# Pairing a minibinder with a JAB domain

An exposed β-strand flanked by nonpolar side chains poses a double problem: its backbone needs hydrogen-bond partners, while its surroundings need shielding from water. Here the site belongs to a JAB domain-containing protein from Staphylococcus aureus, and the binder has 73 residues. All structures and outcomes below are computed, plausible but untested by experiment.

Target: MNKNYTYEILDIKQYYRKKHDERFKINTPVDIYEFIKEDVAHCTREKLIILGLDSSNSVLFSYVSSIGTVNSAMVHPRNIFQPLLLNNATSFIMIHQHPSGNLLNIVS

Starting binder: MISISELMLRIARRLGLDVVVIKGDDYRPRRRRRRRDDDDDDRSFAYKWVVGDSHFDIVRLPVADFLPILREQ

A model of the two together, with the target as the first chain:
Amino acid sequence: MNKNYTYEILDIKQYYRKKHDERFKINTPVDIYEFIKEDVAHCTREKLIILGLDSSNSVLFSYVSSIGTVNSAMVHPRNIFQPLLLNNATSFIMIHQHPSGNLLNIVS
Amino acid sequence: MISISELMLRIARRLGLDVVVIKGDDYRPRRRRRRRDDDDDDRSFAYKWVVGDSHFDIVRLPVADFLPILREQ
């Protein structure tokens, strides 16, 4: 946007698609893996996944934040917060997939 | 901007969460008794899950508890 102007926001839109035929519920950590396993299968890059939850622990949405190279996994916290607010999530799960270091593990 | 690892460490520190390490198919969730309605005590957690060659850092928290993270930037 041009900094020389003040703007009125007329509308905010999200694009989404159905991921499951029913509202998926997260009761245990295994449920998290079952929900994301296809998103993380065969992935060779770092990935950040946000699951927005309602008050009954059902998943409202999943949002995959794009992550650059394997060595650079940066995020702006506002970009995590925006979909949570837009979709009225009361809690959320953040999943950072770190591939096995592509042959070299990072020592903690 | 912040690294994802640093963000997750900030979350765990702010919420006083111990990171639980879970490996492969041997994980059995520590099931608590039936949750009471409106009880939020068990909703936040942090763990690292190692499955084969993949590592997952996982945190859960209320959206309201994420707000202080924005103020630190």

The binder's third strand pairs with the target between Phe92 and His98, with helices packing alongside. Each step modifies the parent, the best design so far. Changed residues are the binder's, and the residues they touch are the target's.

## The paired strand and its neighbors

Step 1 changes Tyr47 to Met, Asp57 to Tyr and Val63 to Phe. Tyr47 touches Pro29, Asp57 pairs with His96, and Val63 nestles among Phe81, Leu84 and residues 89–91. The combination is predicted to be very detrimental to binding. Met47 keeps Pro29 and Tyr57 adds His98 and Leu103, but Phe63 shifts toward Leu85 and Phe92, suggesting a ring is too large for valine's niche.

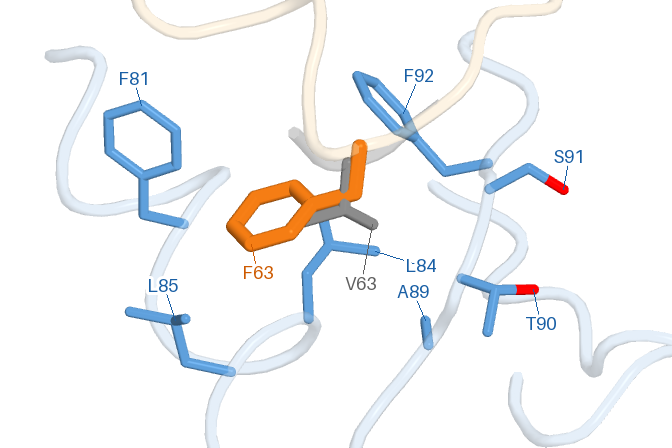
Val63 to Phe near target Phe81, Leu84 and Phe92, with the old side chain gray, the new orange and target residues blue. Each close-up shows one of several predicted models, with close polar atoms joined by dashes; a bond that most other predictions lack is treated as absent in the text.

Step 2 changes Val51, which has no steady contact, to Arg, and Ser54, which grazes Gln97, His98 and Ser100, to Gln. The modelled complex is tighter. Arg51 packs against and hydrogen-bonds to Tyr33, while Gln54 bonds to the Val40 backbone. Longer polar side chains probably reach partners that short ones miss. This design becomes the parent.

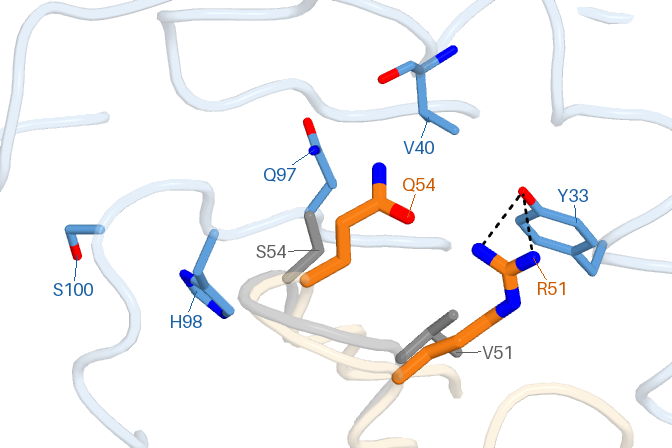
Ser54 to Gln and Val51 to Arg, with target Tyr33, Val40 and Gln97.

Step 3 changes Asp40, which lacks steady contact, to Gly, and Val59, which pairs with and packs against Met94, to Ile. This form is predicted to perform on a par with the parent, which stays. Ile59 loses the packing but keeps the backbone bond, perhaps the more important contact.

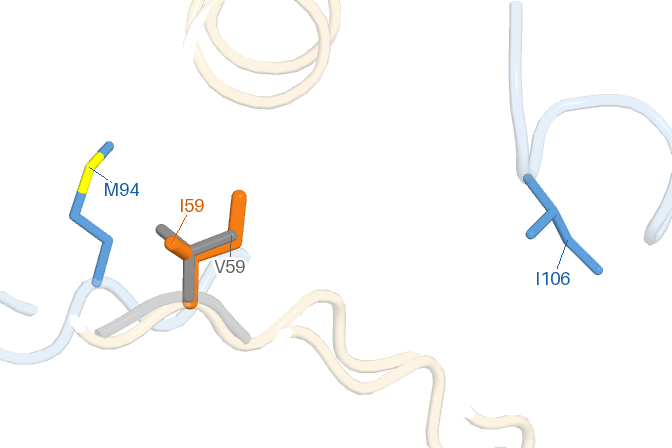
Val59 to Ile, with target Met94 and Ile106.

Step 4 changes Ile22 to Leu, Ala46 to Val and Val50 to Ile. Ile22 touches Pro29, Ala46 grazes Ile106, and Val50 has no steady partner. Predicted binding goes down. Leu22 only brushes Pro29 and the other two make no lasting contact, small differences that leave the decline unexplained.

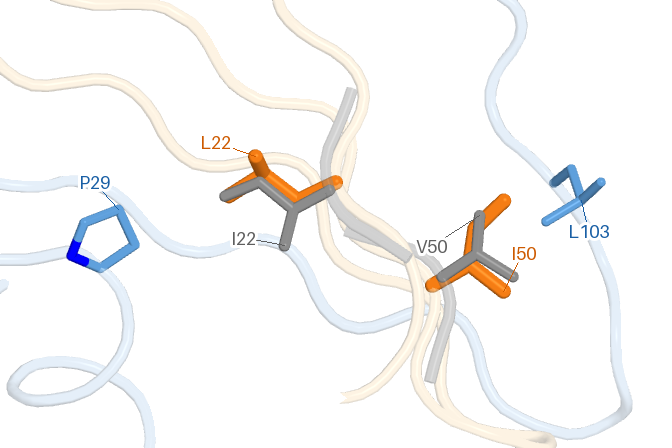
Ile22 to Leu and Val50 to Ile, with target Pro29 and Leu103.

Step 5 changes Trp49, lying over Pro29, Val30 and Tyr33, to Leu, and His55, paired with His98, to Glu. The changes are predicted to be neutral, and the parent stays. Leu49 retains only Tyr33, while Glu55 keeps its pairing and adds Ser100. Binder Gln54 trades Val40 for Gln97. Gains may offset losses.

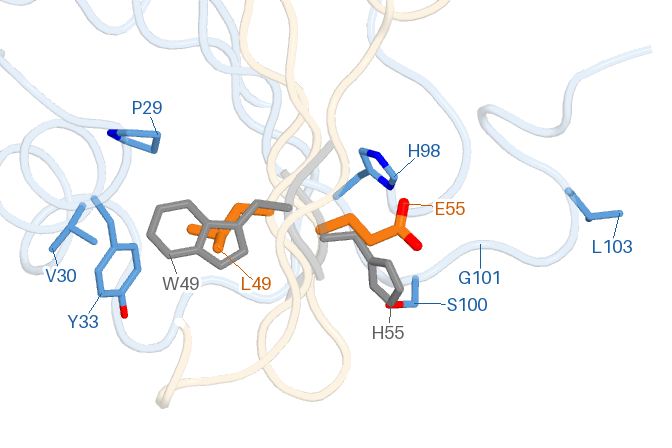
His55 to Glu and Trp49 to Leu, with target Pro29, Tyr33, His98 and Ser100.

Step 6 changes Arg51 to Lys, Asp57 to Tyr and Ile58 to Tyr. Arg51 bonds to Tyr33, Asp57 to His96 and His98, and Ile58 packs between Ile32 and Ile95. The modelled complex is much weaker. The hydrogen bonds to Tyr33 and His98 vanish, although Tyr58 adds Pro29. Both designs carrying Tyr57 fare badly, hinting that aspartate suits this polar spot, though neither isolates it.

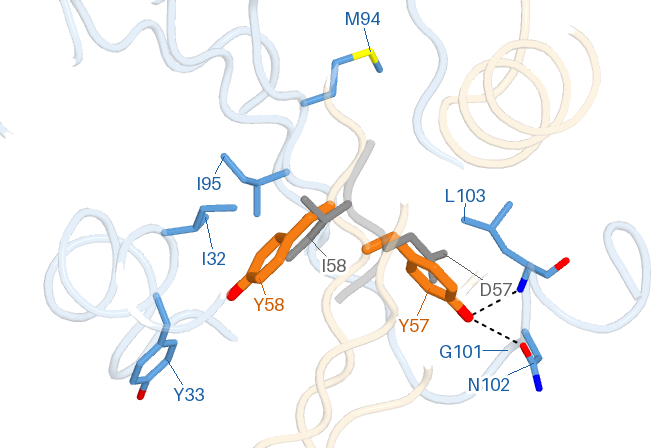
Asp57 to Tyr and Ile58 to Tyr, with target Ile32, Ile95 and Leu103.

## The nonpolar patches beside the strand

Step 7 changes Val19, Ile22 and Phe45 each to Leu. Val19 touches Ile106 and Val107, Ile22 touches Pro29, and Phe45 touches Ile32. This form is predicted to perform far worse than the parent. Leu22 holds Pro29, but Leu19 and Leu45 lose their partners, and binder Arg60 releases target Leu53 and Ser91. Shape apparently matters even among nonpolar residues.

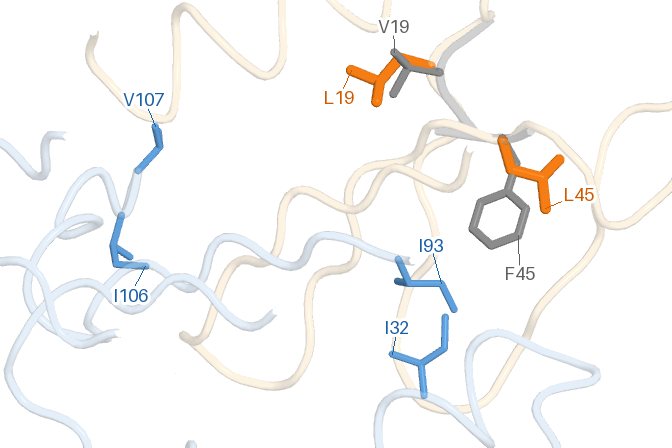
Val19 to Leu and Phe45 to Leu, with target Ile32, Ile106 and Val107.

Step 8 changes Ile11 to Glu, Val63 to Leu and Phe66 to Tyr. Ile11 grazes Met94, Val63 occupies its niche beside Leu84, and Phe66 spans Pro77, Ile80, Phe81 and Phe92. Predicted binding falls sharply. Glu11 makes no steady contact, Leu63 swaps Ser91 for Phe92, and Tyr66 loses Pro77 and Ile80. A charge and a hydroxyl are probably costly in these greasy surroundings.

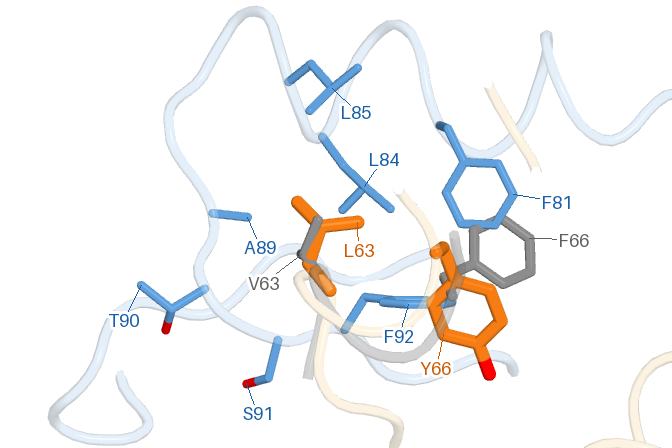
Val63 to Leu and Phe66 to Tyr, with target Phe81, Leu84 and Phe92.

Step 9 changes Val19 to Phe, Gln54 to Asn and Phe56 to Asn. Val19 touches Ile106 and Val107, Gln54 bonds to Val40, and Phe56 packs among Tyr33, Val40, Ile95 and Gln97. The set is predicted to be severely detrimental. The model cannot place this binder reliably, so its contacts are unknown. Losing the ring at 56 is one plausible cause.

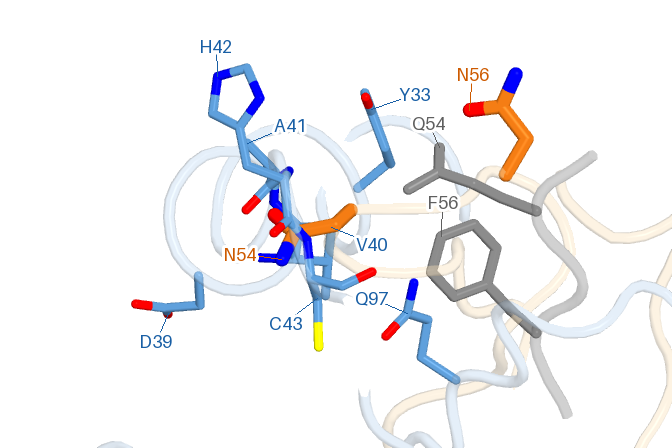
Phe56 to Asn and Gln54 to Asn, overlaid on the parent's pose near target Tyr33, Val40 and Gln97.

Step 10 changes Ser5 to Gln, Arg51 to Ile and Phe66 to Leu. Ser5 grazes His96 and Leu104, Arg51 bonds to Tyr33, and Phe66 covers the patch around Phe81. The computed complex is far weaker. Gln5 finds Leu103, but Ile51 cannot hydrogen-bond to Tyr33 and the smaller Leu66 misses Pro77. Either loss could contribute.

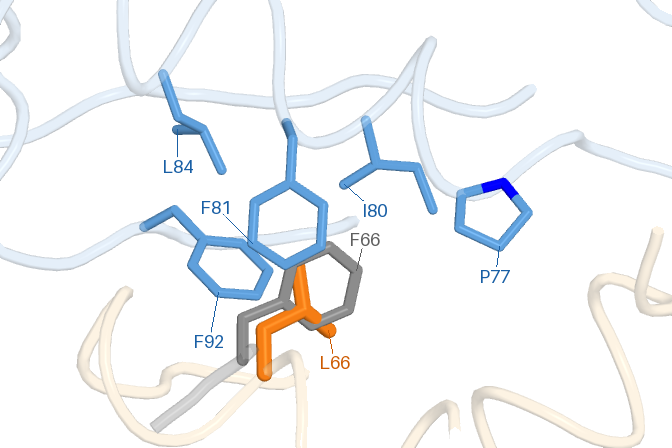
Phe66 to Leu, with target Pro77, Ile80, Phe81 and Phe92.

Step 11 changes Pro62 to Leu, Phe66 to Met and Leu70 to Phe. Pro62 skims residues 90–92, while Phe66 and Leu70 share Pro77 and Phe81. This form is expected to bind much worse than the parent. Leu62 still only skims, Phe70 adds Ile80, and Met66 trades Pro77 for Leu84. All three replacements for Phe66 lose Pro77, suggesting that its flat, nonpolar ring fits this patch best.

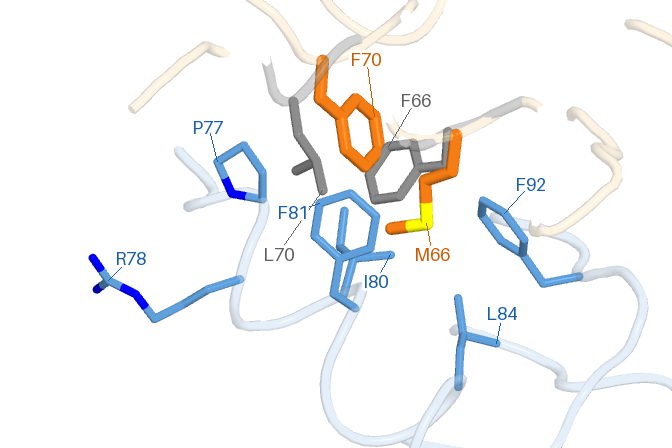
Phe66 to Met and Leu70 to Phe, with target Pro77, Ile80 and Phe81.

## Side chains along the sheet

Step 12 changes Leu9 to Lys, Lys48 to Glu and Arg60 to Asp. Leu9 touches Ile106, and Lys48 bonds to the Leu104 backbone. Arg60 lies across Leu53 and Ile93, bonding to Asn57 and Ser91. Predicted binding drops steeply. Lys9 keeps Ile106, but Glu48 merely packs and Asp60 retains only Ile93. Carboxylates probably cannot substitute for these long hydrogen-bond donors.

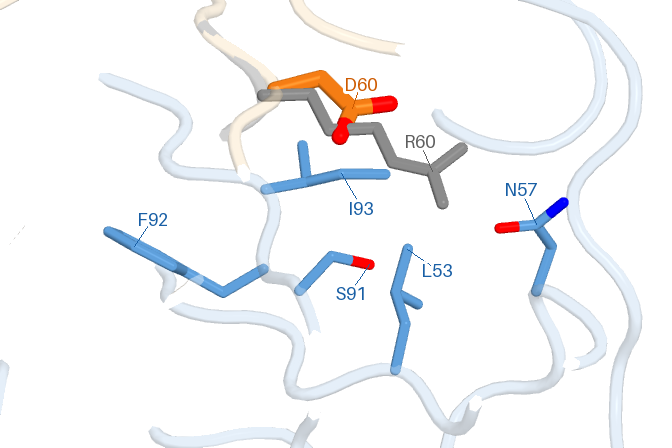
Arg60 to Asp, with target Leu53, Asn57, Ser91 and Ile93.

Step 13 changes Tyr47, on Pro29, to Phe, and Phe56, in the pocket beside Val40, to Tyr. The pair is predicted to be detrimental. Phe47 keeps Pro29, but Tyr56 loses Tyr33 and Ile95, and binder Gln54 lets go of Val40. The added hydroxyl may unseat the ring.

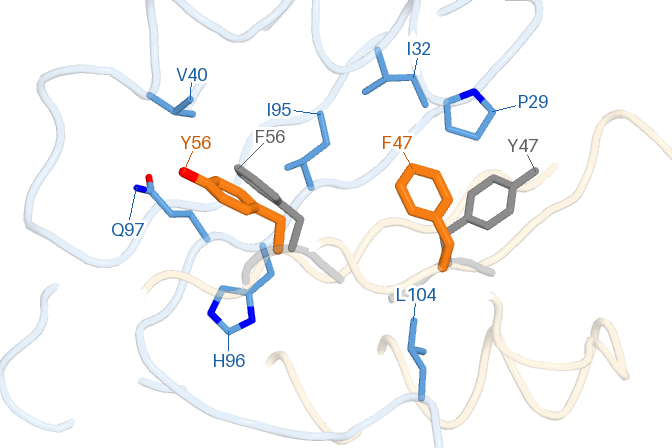
Phe56 to Tyr and Tyr47 to Phe, with target Pro29, Val40, Ile95 and Gln97.

Step 14 changes Ala46 to Arg, Phe56 to Lys and Leu61 to Met. Ala46 grazes Ile106, Phe56 fills its pocket, and Leu61 pairs with Phe92. The modelled complex is much weaker. Arg46 finds no partner and Met61 keeps its contacts. Lys56 bonds to Gln97 but loses Tyr33, and the whole binder shifts. As with Asn and Tyr, polarity at 56 seems unwelcome.

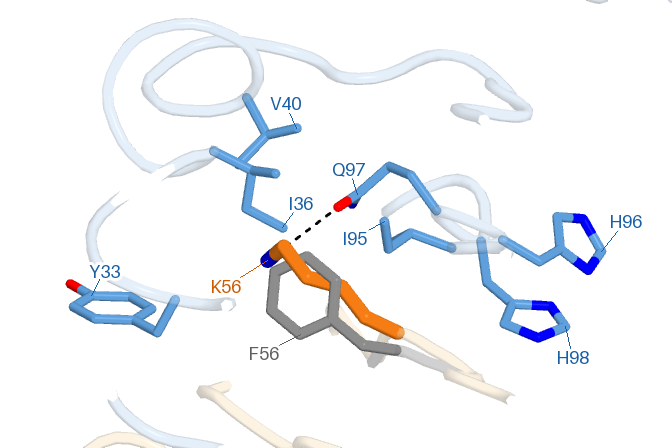
Phe56 to Lys, with target Ile36, Val40, Ile95 and Gln97.

## The amino terminus and the rim

Step 15 changes Ile2 to Asn, Leu7 to Ile and Tyr27 to Asp. Ile2 pairs with Val75 and touches Pro77, Leu7 touches Met94, and Tyr27 covers Thr28, Pro29 and Val30. This form is predicted to perform far worse than the parent. Asn2 detaches, Ile7 moves to Val75, and Asp27 keeps only Val30. Binder Ile4 also loses its backbone bond to Ala73, suggesting that the terminus peels away.

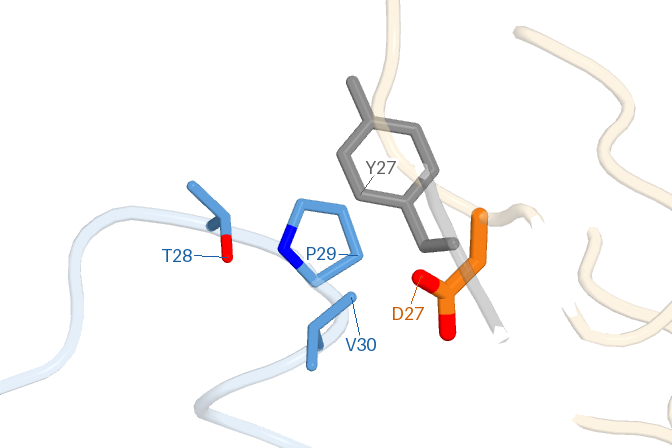
Tyr27 to Asp, with target Thr28, Pro29 and Val30.

Step 16 changes Arg43 to Ala and Val50 to Ala, both positions without steady target contact. Predicted binding stays put, and so does the parent. Neither alanine engages the target, so probably little is at stake in trimming them.

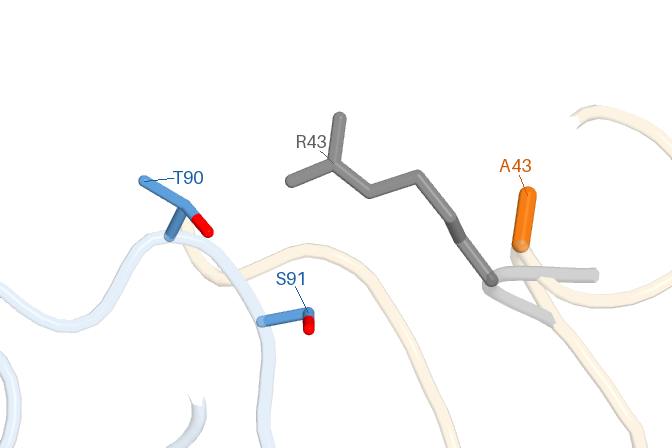
Arg43 to Ala, with target Thr90 and Ser91.

Step 17 changes Ile2, on Val75 and Pro77, to Val, and Ser5, which brushes His96 and Leu104, to Ala. The changes are predicted to be neutral and are not kept. Ala5 makes no steady contact. Unlike asparagine, Val2 preserves the Val75 backbone bond and Pro77 packing, so a smaller branched, nonpolar residue seems sufficient.

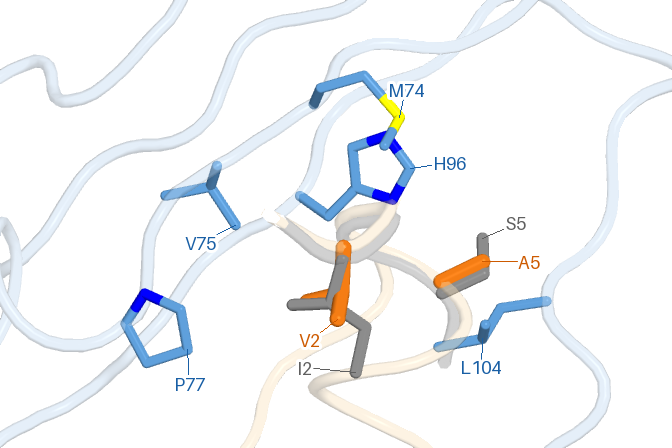
Ile2 to Val and Ser5 to Ala, with target Val75, Pro77 and Leu104.

Step 18 changes Met1 to Ser, Arg36 to Ala and Val59 to Ile. Met1 touches Met74, Val75 and His76, Arg36 has no steady partner, and Val59 sits against Met94. The modelled complex is tighter, and the changes are kept. Ser1 retains Met74 and His76, Ala36 remains unengaged, and Ile59 keeps its backbone bond while reaching Ile106. Binder Asp53 gains a backbone bond to Ser100. Since Ile59 brought no gain in step 3, it cannot simply take the credit.

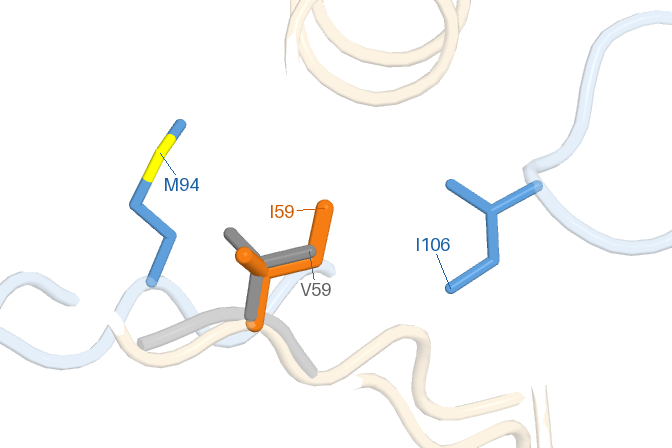
Val59 to Ile, with target Met94 and Ile106.

## The whole interface

The best design comes from step 18 and has a confidently modelled interface. It carries Met1 to Ser, Arg36 to Ala, Val51 to Arg, Ser54 to Gln and Val59 to Ile.

Final binder: SISISELMLRIARRLGLDVVVIKGDDYRPRRRRRRADDDDDDRSFAYKWVRGDQHFDIIRLPVADFLPILREQ

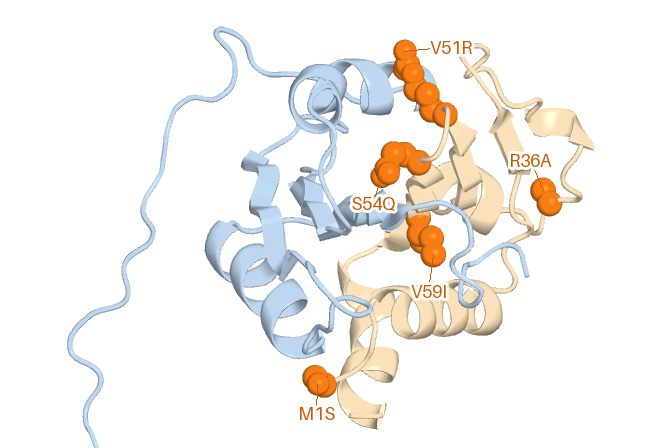
The final complex, with the target pale blue, the binder pale orange and side chains that differ from the start as orange spheres.

Because changes came in groups, preferences at single positions are inferences. The predictions favor a binder strand whose residues 55, 57, 59 and 61 pair with target His98, His96, Met94 and Phe92. Around it they favor closely fitted nonpolar side chains: phenylalanine at 56 beside target Val40, valine at 63 beside Leu84, phenylalanine at 66 across Pro77 and Phe81, and isoleucine or valine at 2 near Val75.

At the margins, the predictions favor long hydrogen-bond donors, namely binder Arg60 and the pair Arg51 and Gln54, although the final model shows no steady contact for Arg51. They also favor keeping binder Asp57 beside target His98. They count against polar groups at binder positions 2, 56 and 66, extra bulk at 19, 57 and 63, and acidic residues at 48 and 60.